# Shaping a minibinder interface, substitution by substitution

The target is the Phage-Barnase-EndoU-ColicinE5/D-RelE like nuclease 3 domain-containing protein from Flavobacterium.

Target sequence: MDLLDLDDHIPYLGINPSAAHLQELYQVFKADFIDTVFYFDGCRVKIDVANSKEEGFETYPHTFVKIITRGDKGKRVFDKKRANKIHWIKPILENKDTEDVICFQFLEADGKIRDYFWFKEGNFLVVMEKITPDYMIISCFHIDDARNQKYYEDKYTKRVK

Starting binder sequence: NLFDLAPGALDPPDIFEAFKAYVDEQRAAGADLSEEALVQMYREFMRQLRAQYGEEDLDDDLDGVTPELVREQYRLLDQ

Predicted complex (target, then binder):
Amino acid sequence: MDLLDLDDHIPYLGINPSAAHLQELYQVFKADFIDTVFYFDGCRVKIDVANSKEEGFETYPHTFVKIITRGDKGKRVFDKKRANKIHWIKPILENKDTEDVICFQFLEADGKIRDYFWFKEGNFLVVMEKITPDYMIISCFHIDDARNQKYYEDKYTKRVK
Amino acid sequence: NLFDLAPGALDPPDIFEAFKAYVDEQRAAGADLSEEALVQMYREFMRQLRAQYGEEDLDDDLDGVTPELVREQYRLLDQ
């Protein structure tokens, strides 16, 4: 798939999703990361399969809920911009070796090393952590404005070399 | 370099320069900058940064921050 052809999954998705919208988003995530084994650099890509503790999302896996919402634990609210790009994660990772995706590692404040995969044209960034022998999807971010873009550019500048 | 595509506007400060400025502000206010104090300043800075940029999902263990990590990330003691 050409990354430039990616678009919103549910173009009219609002800030208060129906149960049917949540199920539709979940079917994408499930097809990509649960129903089949996805390999990245020869390693399995895993998600946290434990059910979310967030109110209204308890039937869904933790990682799915984290991707479609934002905010502090127990106070997360639906994030339609990230949710509508749920189908972007796998293609971005599959295209990591192309000029469309900026890849780097970053040393986090607590000493963890995270892998960043930035589809810059689409303003979307995927974060994984290698937990040997697997990769774990940590989260993804929609880059909303020039301040956020500069923030991730600064991380790139200070990347592990 | 793809990261050089942001023309013309006032750029936000480099996040590592922002921590140095935060420490300098505390020093000017009379704070004692022991290694333990710097670690506490770094923890608070990172908490605010995470909240400002919506990065709560990265879920750092900030209690695990050490003076060595602070020095490596931000080079504060090299003034």

Every structure and binding effect here is computed, and none is measured.

## The central loop and helix 1

Problem: Should a binder with aspartate 57 to leucine and leucine 58 to serine be considered a gain-of-binding variant?

Solution: No, predicted binding falls sharply. In the binder's central loop, Asp57 forms salt bridges with target Arg76 and Arg82, while Leu58 rests against target Val127 and Phe141. The variant has no reliable pose. Losing the charge, the hydrophobic packing or both could be responsible.

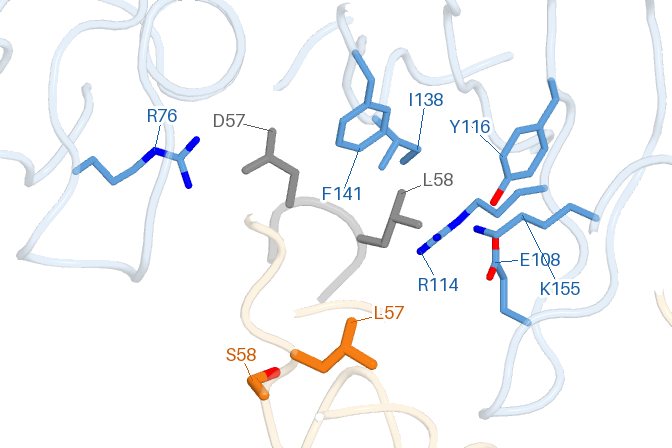
Aspartate 57 to leucine and leucine 58 to serine on the earlier pose, with old side chains gray, new ones orange and target residues, including Arg76 and Phe141, blue. Only one of the repeated predictions is pictured each time, with dashes for its possible hydrogen bonds; the description keeps to bonds found in a majority of the models.

Problem: If aspartate 14 to glutamate were the only change to the starting binder, would binding remain the same?

Solution: No, it is predicted to increase, making this the best design so far. On helix 1, Asp14 only grazes target Asp154 and Lys158. Glu14 forms a salt bridge with that lysine, probably thanks to its extra methylene. Binder Ala9 also gains contacts with target Tyr151 and Asp154.

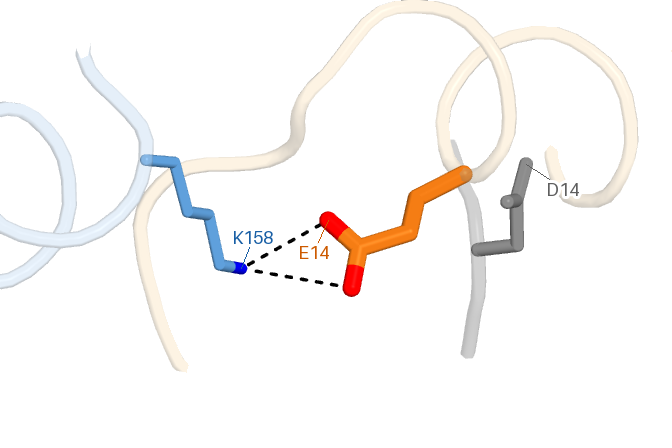
Aspartate 14 to glutamate beside target Lys158, overlaid on the new pose.

Problem: Is binding worse or better with aspartate 61 to tryptophan?

Solution: Far worse, by prediction. The loop's Asp61 sits near the like charge of target Asp110 but pairs with target Arg114. Tryptophan leaves the binder without a dependable placement, perhaps because it sacrifices that salt bridge and crowds a charged surface.

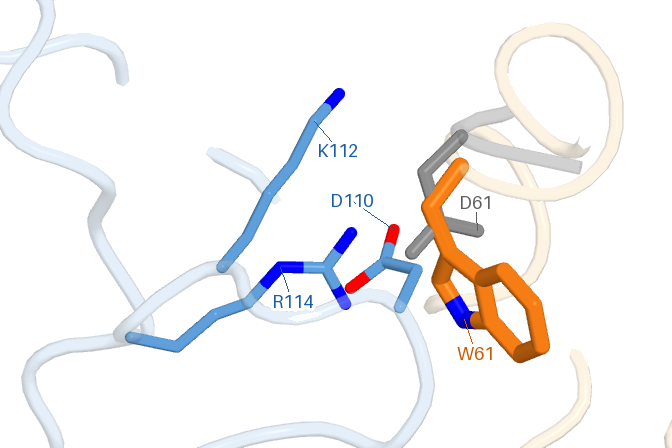
Aspartate 61 to tryptophan near target Asp110, Lys112 and Arg114.

Problem: How would you describe the change in predicted affinity from glutamate 56 to arginine with glutamine 73 to methionine?

Solution: It falls steeply. The loop's Glu56 touches target Gly71 and lies near target Asp72, while Gln73 on helix 3 has no lasting contact. Arginine might seem to suit an acidic neighbour, yet no convincing pose emerges. The contacts do not explain this step.

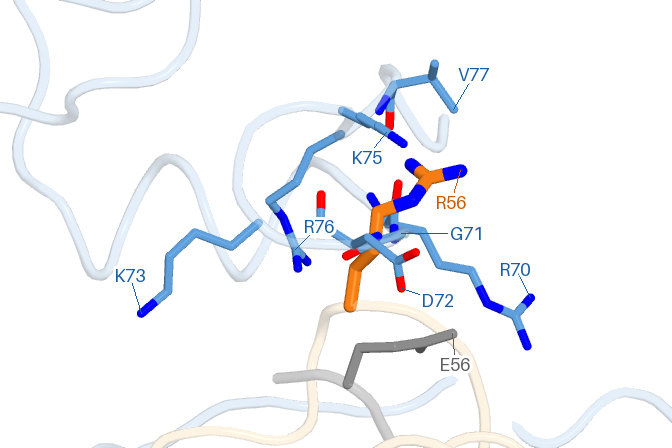
Glutamate 56 to arginine on the earlier pose, near target Arg70, Gly71, Asp72 and Lys73.

## Helix 2 and the loops

Problem: Could you assess whether methionine 46 to glutamine makes a better or a worse binder?

Solution: A worse one is predicted. Met46 on helix 2 packs against target Ala109, and with glutamine the pose becomes uncertain. A polar amide is probably a poor partner for alanine's methyl group.

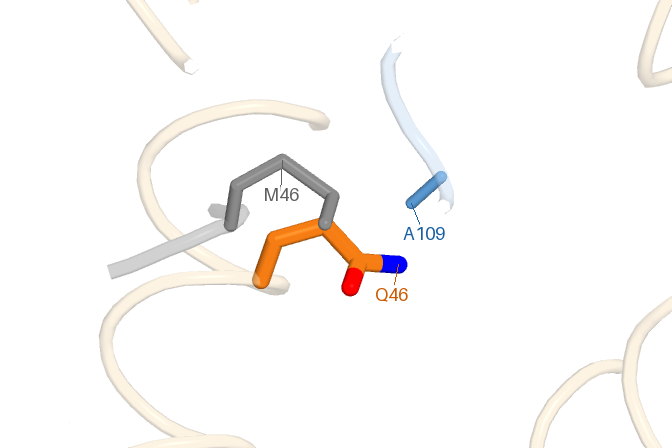
Methionine 46 to glutamine beside target Ala109.

Problem: How would binding shift if the binder took on leucine 10 to lysine?

Solution: It is expected to weaken. Leu10, in the N-terminal loop, brushes target Phe106 and Lys158, whereas Lys10 keeps no steady contact. The pose shifts: binder Tyr53 gains target Asn148, but binder Ala9 loses target Tyr151 and Asp154. The cost may therefore be indirect.

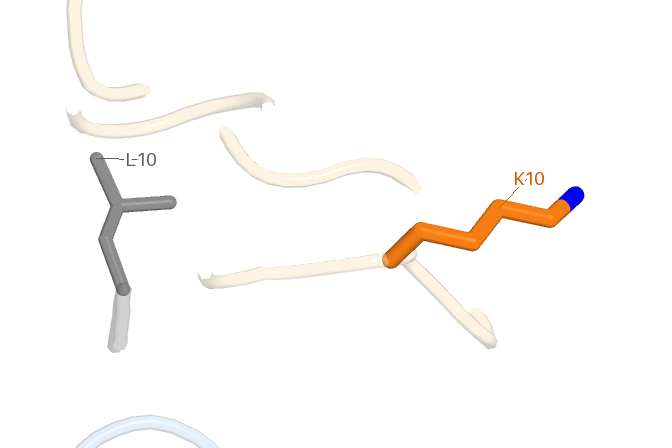
Leucine 10 to lysine, overlaid on the new pose, with no target residue near enough to draw.

Problem: Should methionine 46 to isoleucine be considered a gain-of-binding substitution?

Solution: Yes, the predicted gain is large, and this becomes the best design so far. Ile46 keeps the contact with target Ala109, which binder Pro12 now also touches. Target Asp110 gains a salt bridge from binder Arg50 and packing from binder Leu62. Binder Asp61 leaves that like charge, though it also loses target Arg114. A compact, branched hydrophobe may seat the helix better than flexible methionine or polar glutamine.

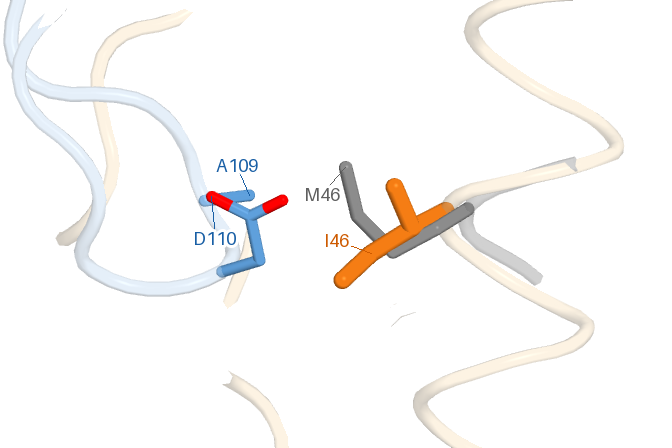
Methionine 46 to isoleucine beside target Ala109 and Asp110.

Problem: If arginine 50 to valine were the only difference from the best design so far, would binding remain the same?

Solution: No, modelled binding decreases greatly. Arg50 reaches from helix 2 to form salt bridges with target Glu108 and Asp110. Valine offers neither reach nor charge, which probably explains why no reliable pose remains.

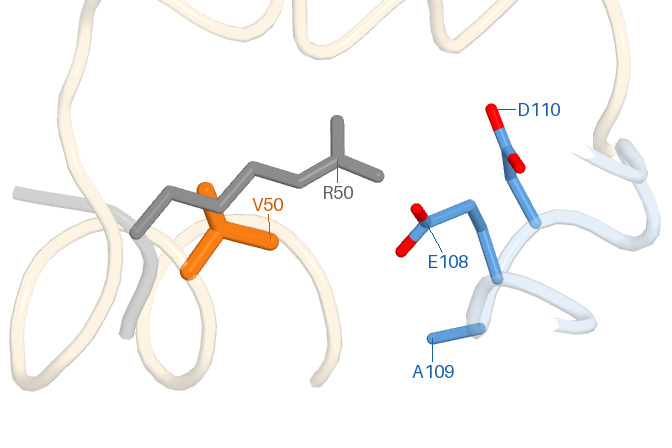
Arginine 50 to valine near target Glu108, Ala109 and Asp110.

Problem: Is binding worse or better with aspartate 57 to glycine and aspartate 60 to glutamate?

Solution: It is predicted to be far worse. Glycine cannot supply Asp57's salt bridges or its side-chain hydrogen bond to target Ser139, and lengthening Asp60 may disturb its hydrogen bond to target His62. Both steps that replace Asp57 leave the pose unresolved, although neither isolates it.

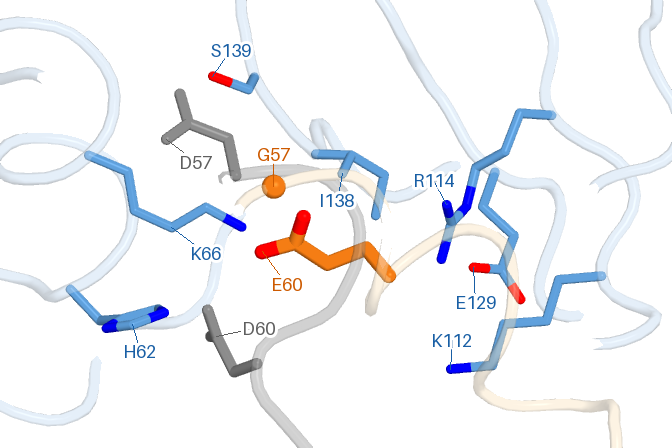
Aspartate 57 to glycine and aspartate 60 to glutamate on the earlier pose, near target His62, Lys66 and Ser139.

Problem: What change in predicted affinity results from arginine 50 to glycine?

Solution: It drops sharply. The salt bridges to target Glu108 and Asp110 again cannot form, and no trustworthy pose appears. Glycine may also loosen the helix, but the similar result with valine points to the missing arginine.

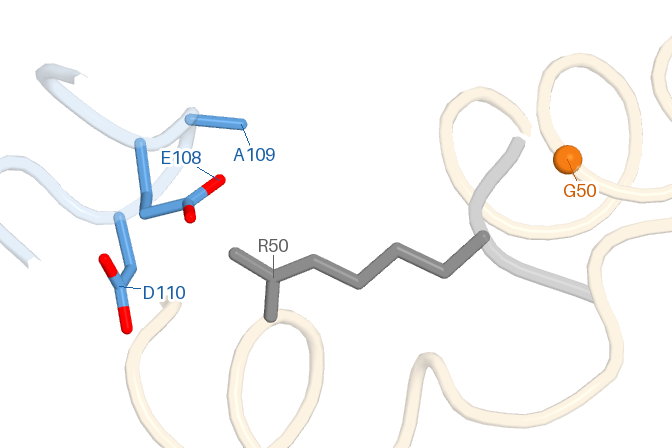
Arginine 50 to glycine near target Glu108, Ala109 and Asp110.

Problem: Could you judge whether glycine 54 to leucine with aspartate 59 to asparagine makes a better or a worse binder?

Solution: Neither; predicted binding stays comparable, and the pair is not kept. In the central loop, Gly54 skims target Phe141, and Leu54 adds only glancing contacts with target Arg70 and Asn148. Asn59 gives up a salt bridge with target Lys112 but also removes a like charge near target Asp110. These effects may cancel.

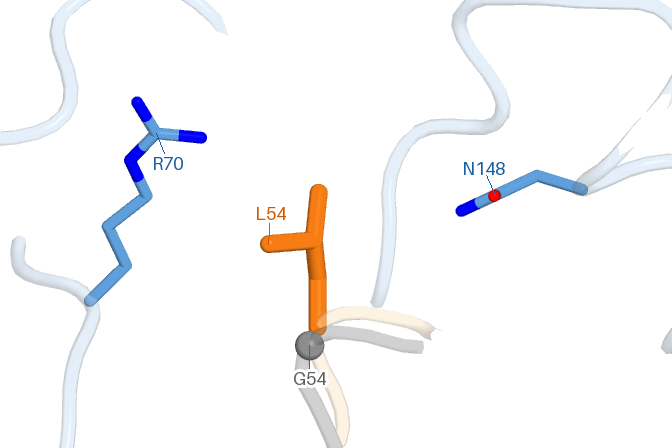
Glycine 54 to leucine near target Arg70 and Asn148.

## Contacts with the target's loops and C-terminal helix

Problem: How would binding shift with alanine 51 to arginine and leucine 69 to phenylalanine?

Solution: It is expected to strengthen, and both substitutions carry forward. Ala51 on helix 2 has no steady partner, whereas Arg51 forms a salt bridge with target Asp72. On helix 3, Leu69 touches target Asp110, and the larger Phe69 covers target Gly111 too. Either could account for the gain, which comes despite binder Pro12 leaving target Ala109.

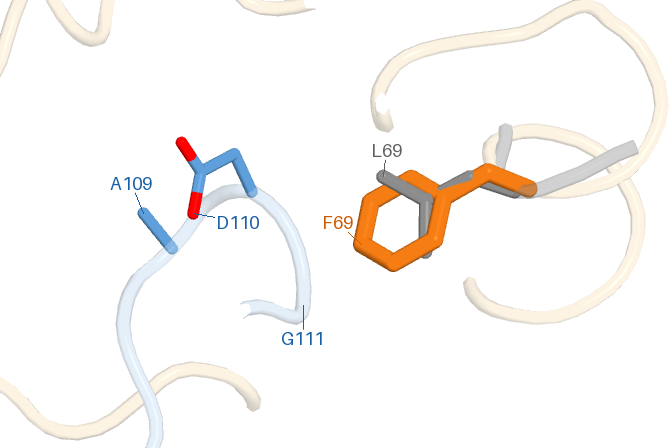
Leucine 69 to phenylalanine beside target Ala109, Asp110 and Gly111.

Problem: Should alanine 9 to serine count as a gain-of-binding substitution?

Solution: No, it loses predicted binding. Ala9, in the N-terminal loop, nestles against target Tyr151, Asp154 and Lys155. Serine keeps the backbone hydrogen bonds to target Asp154 and Lys158 but loses that packing, suggesting that a plain methyl fits better than a polar group. Binder Arg50 also loses target Glu108.

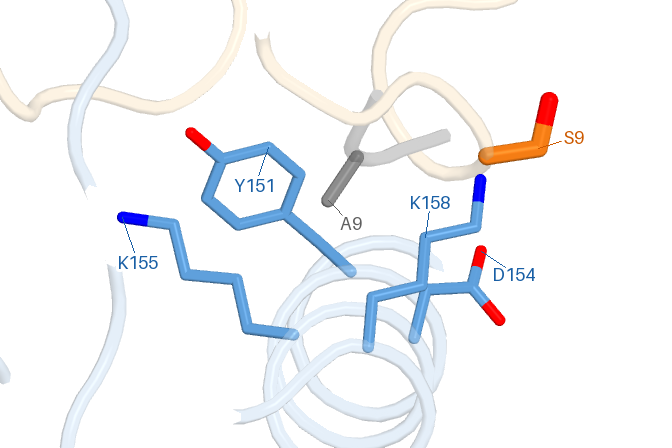
Alanine 9 to serine near target Tyr151, Asp154, Lys155 and Lys158.

Problem: If glutamate 55 to isoleucine were the only difference from the best design so far, would binding remain the same?

Solution: No, computed binding decreases. The loop's Glu55 lies against target Phe141, hydrogen-bonds to target Tyr151 and Tyr152, and pairs with target Lys155. Isoleucine still touches both tyrosines but cannot make those polar bonds, and binder Arg50 loses its salt bridges. New backbone hydrogen bonds elsewhere in the loop apparently do not compensate.

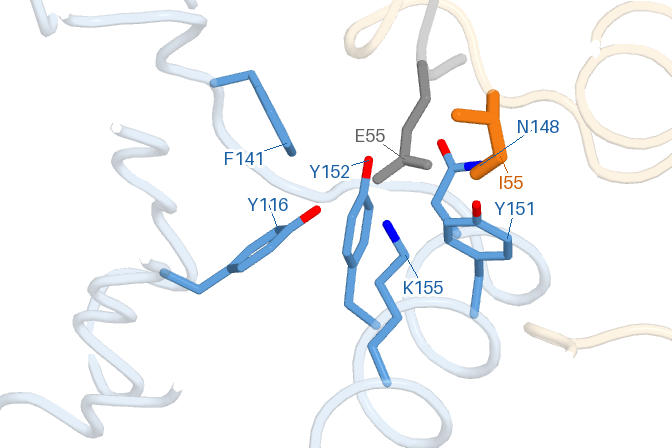
Glutamate 55 to isoleucine among target Phe141, Tyr151, Tyr152 and Lys155.

Problem: Is binding worse or better with glutamine 52 to tyrosine and glutamate 55 to valine?

Solution: Worse, as modelled. Position 52 on helix 2 keeps its backbone hydrogen bond to target Arg147. Val55, like isoleucine, touches the target's tyrosines without glutamate's polar bonds, and binder Ala9 and Asp11 lose contacts. Given the previous step, position 55 is the likelier cause, though Tyr52 is not tested alone.

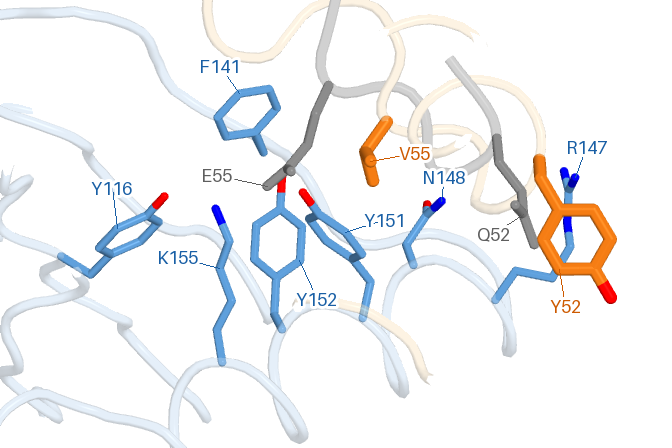
Glutamine 52 to tyrosine and glutamate 55 to valine near target Arg147, Tyr151, Tyr152 and Lys155.

Problem: Can you describe the change in predicted affinity from isoleucine 15 to valine with glycine 64 to serine?

Solution: It rises, and both substitutions are kept. Val15 on helix 1 preserves the contact with target Ala109. In the loop, Gly64 scarcely reaches target Asp110, whereas Ser64 hydrogen-bonds to its backbone. That bond plausibly helps, but the two effects cannot be separated. The gain comes even though binder Arg50 loses its salt bridge with target Glu108.

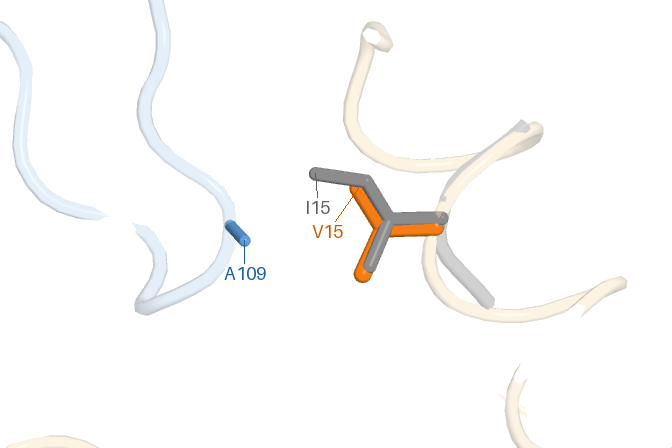
Isoleucine 15 to valine beside target Ala109.

## The whole interface

The best design overall carries Glu14, Val15, Ile46, Arg51, Ser64 and Phe69. It is predicted to bind far better than the start, with a confidently modelled interface.

Final binder sequence: NLFDLAPGALDPPEVFEAFKAYVDEQRAAGADLSEEALVQMYREFIRQLRRQYGEEDLDDDLDSVTPEFVREQYRLLDQ

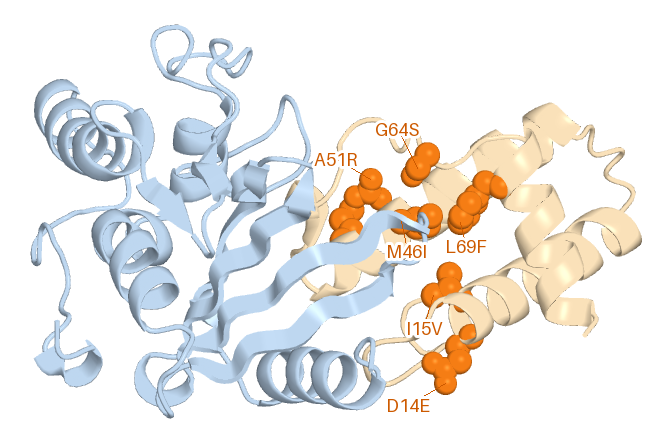
The final complex, with the target pale blue, the binder pale orange and side chains that differ from the start as orange spheres.

In the binder's central loop, the predictions favor acids with specific partners: Glu55 for target Tyr151, Tyr152 and Lys155, and probably Asp57 for target Arg76 and Arg82. Beside them, hydrophobic Leu58 rests on target Phe141. Around target Ala109 and Asp110, they favor a branched hydrophobe at binder position 46 and a long, positive arginine at 50. Along the target's C-terminal helix, they favor the binder's small Ala9, its neighbour Leu10, and an acid at 14 long enough to reach target Lys158.

Binder Arg51 with Phe69, and Val15 with Ser64, are supported only as pairs. The predictions argue against removing the charge at binder positions 50, 55 or probably 57, placing polar side chains at 9, 10 or 46, and putting a bulky aromatic at 61.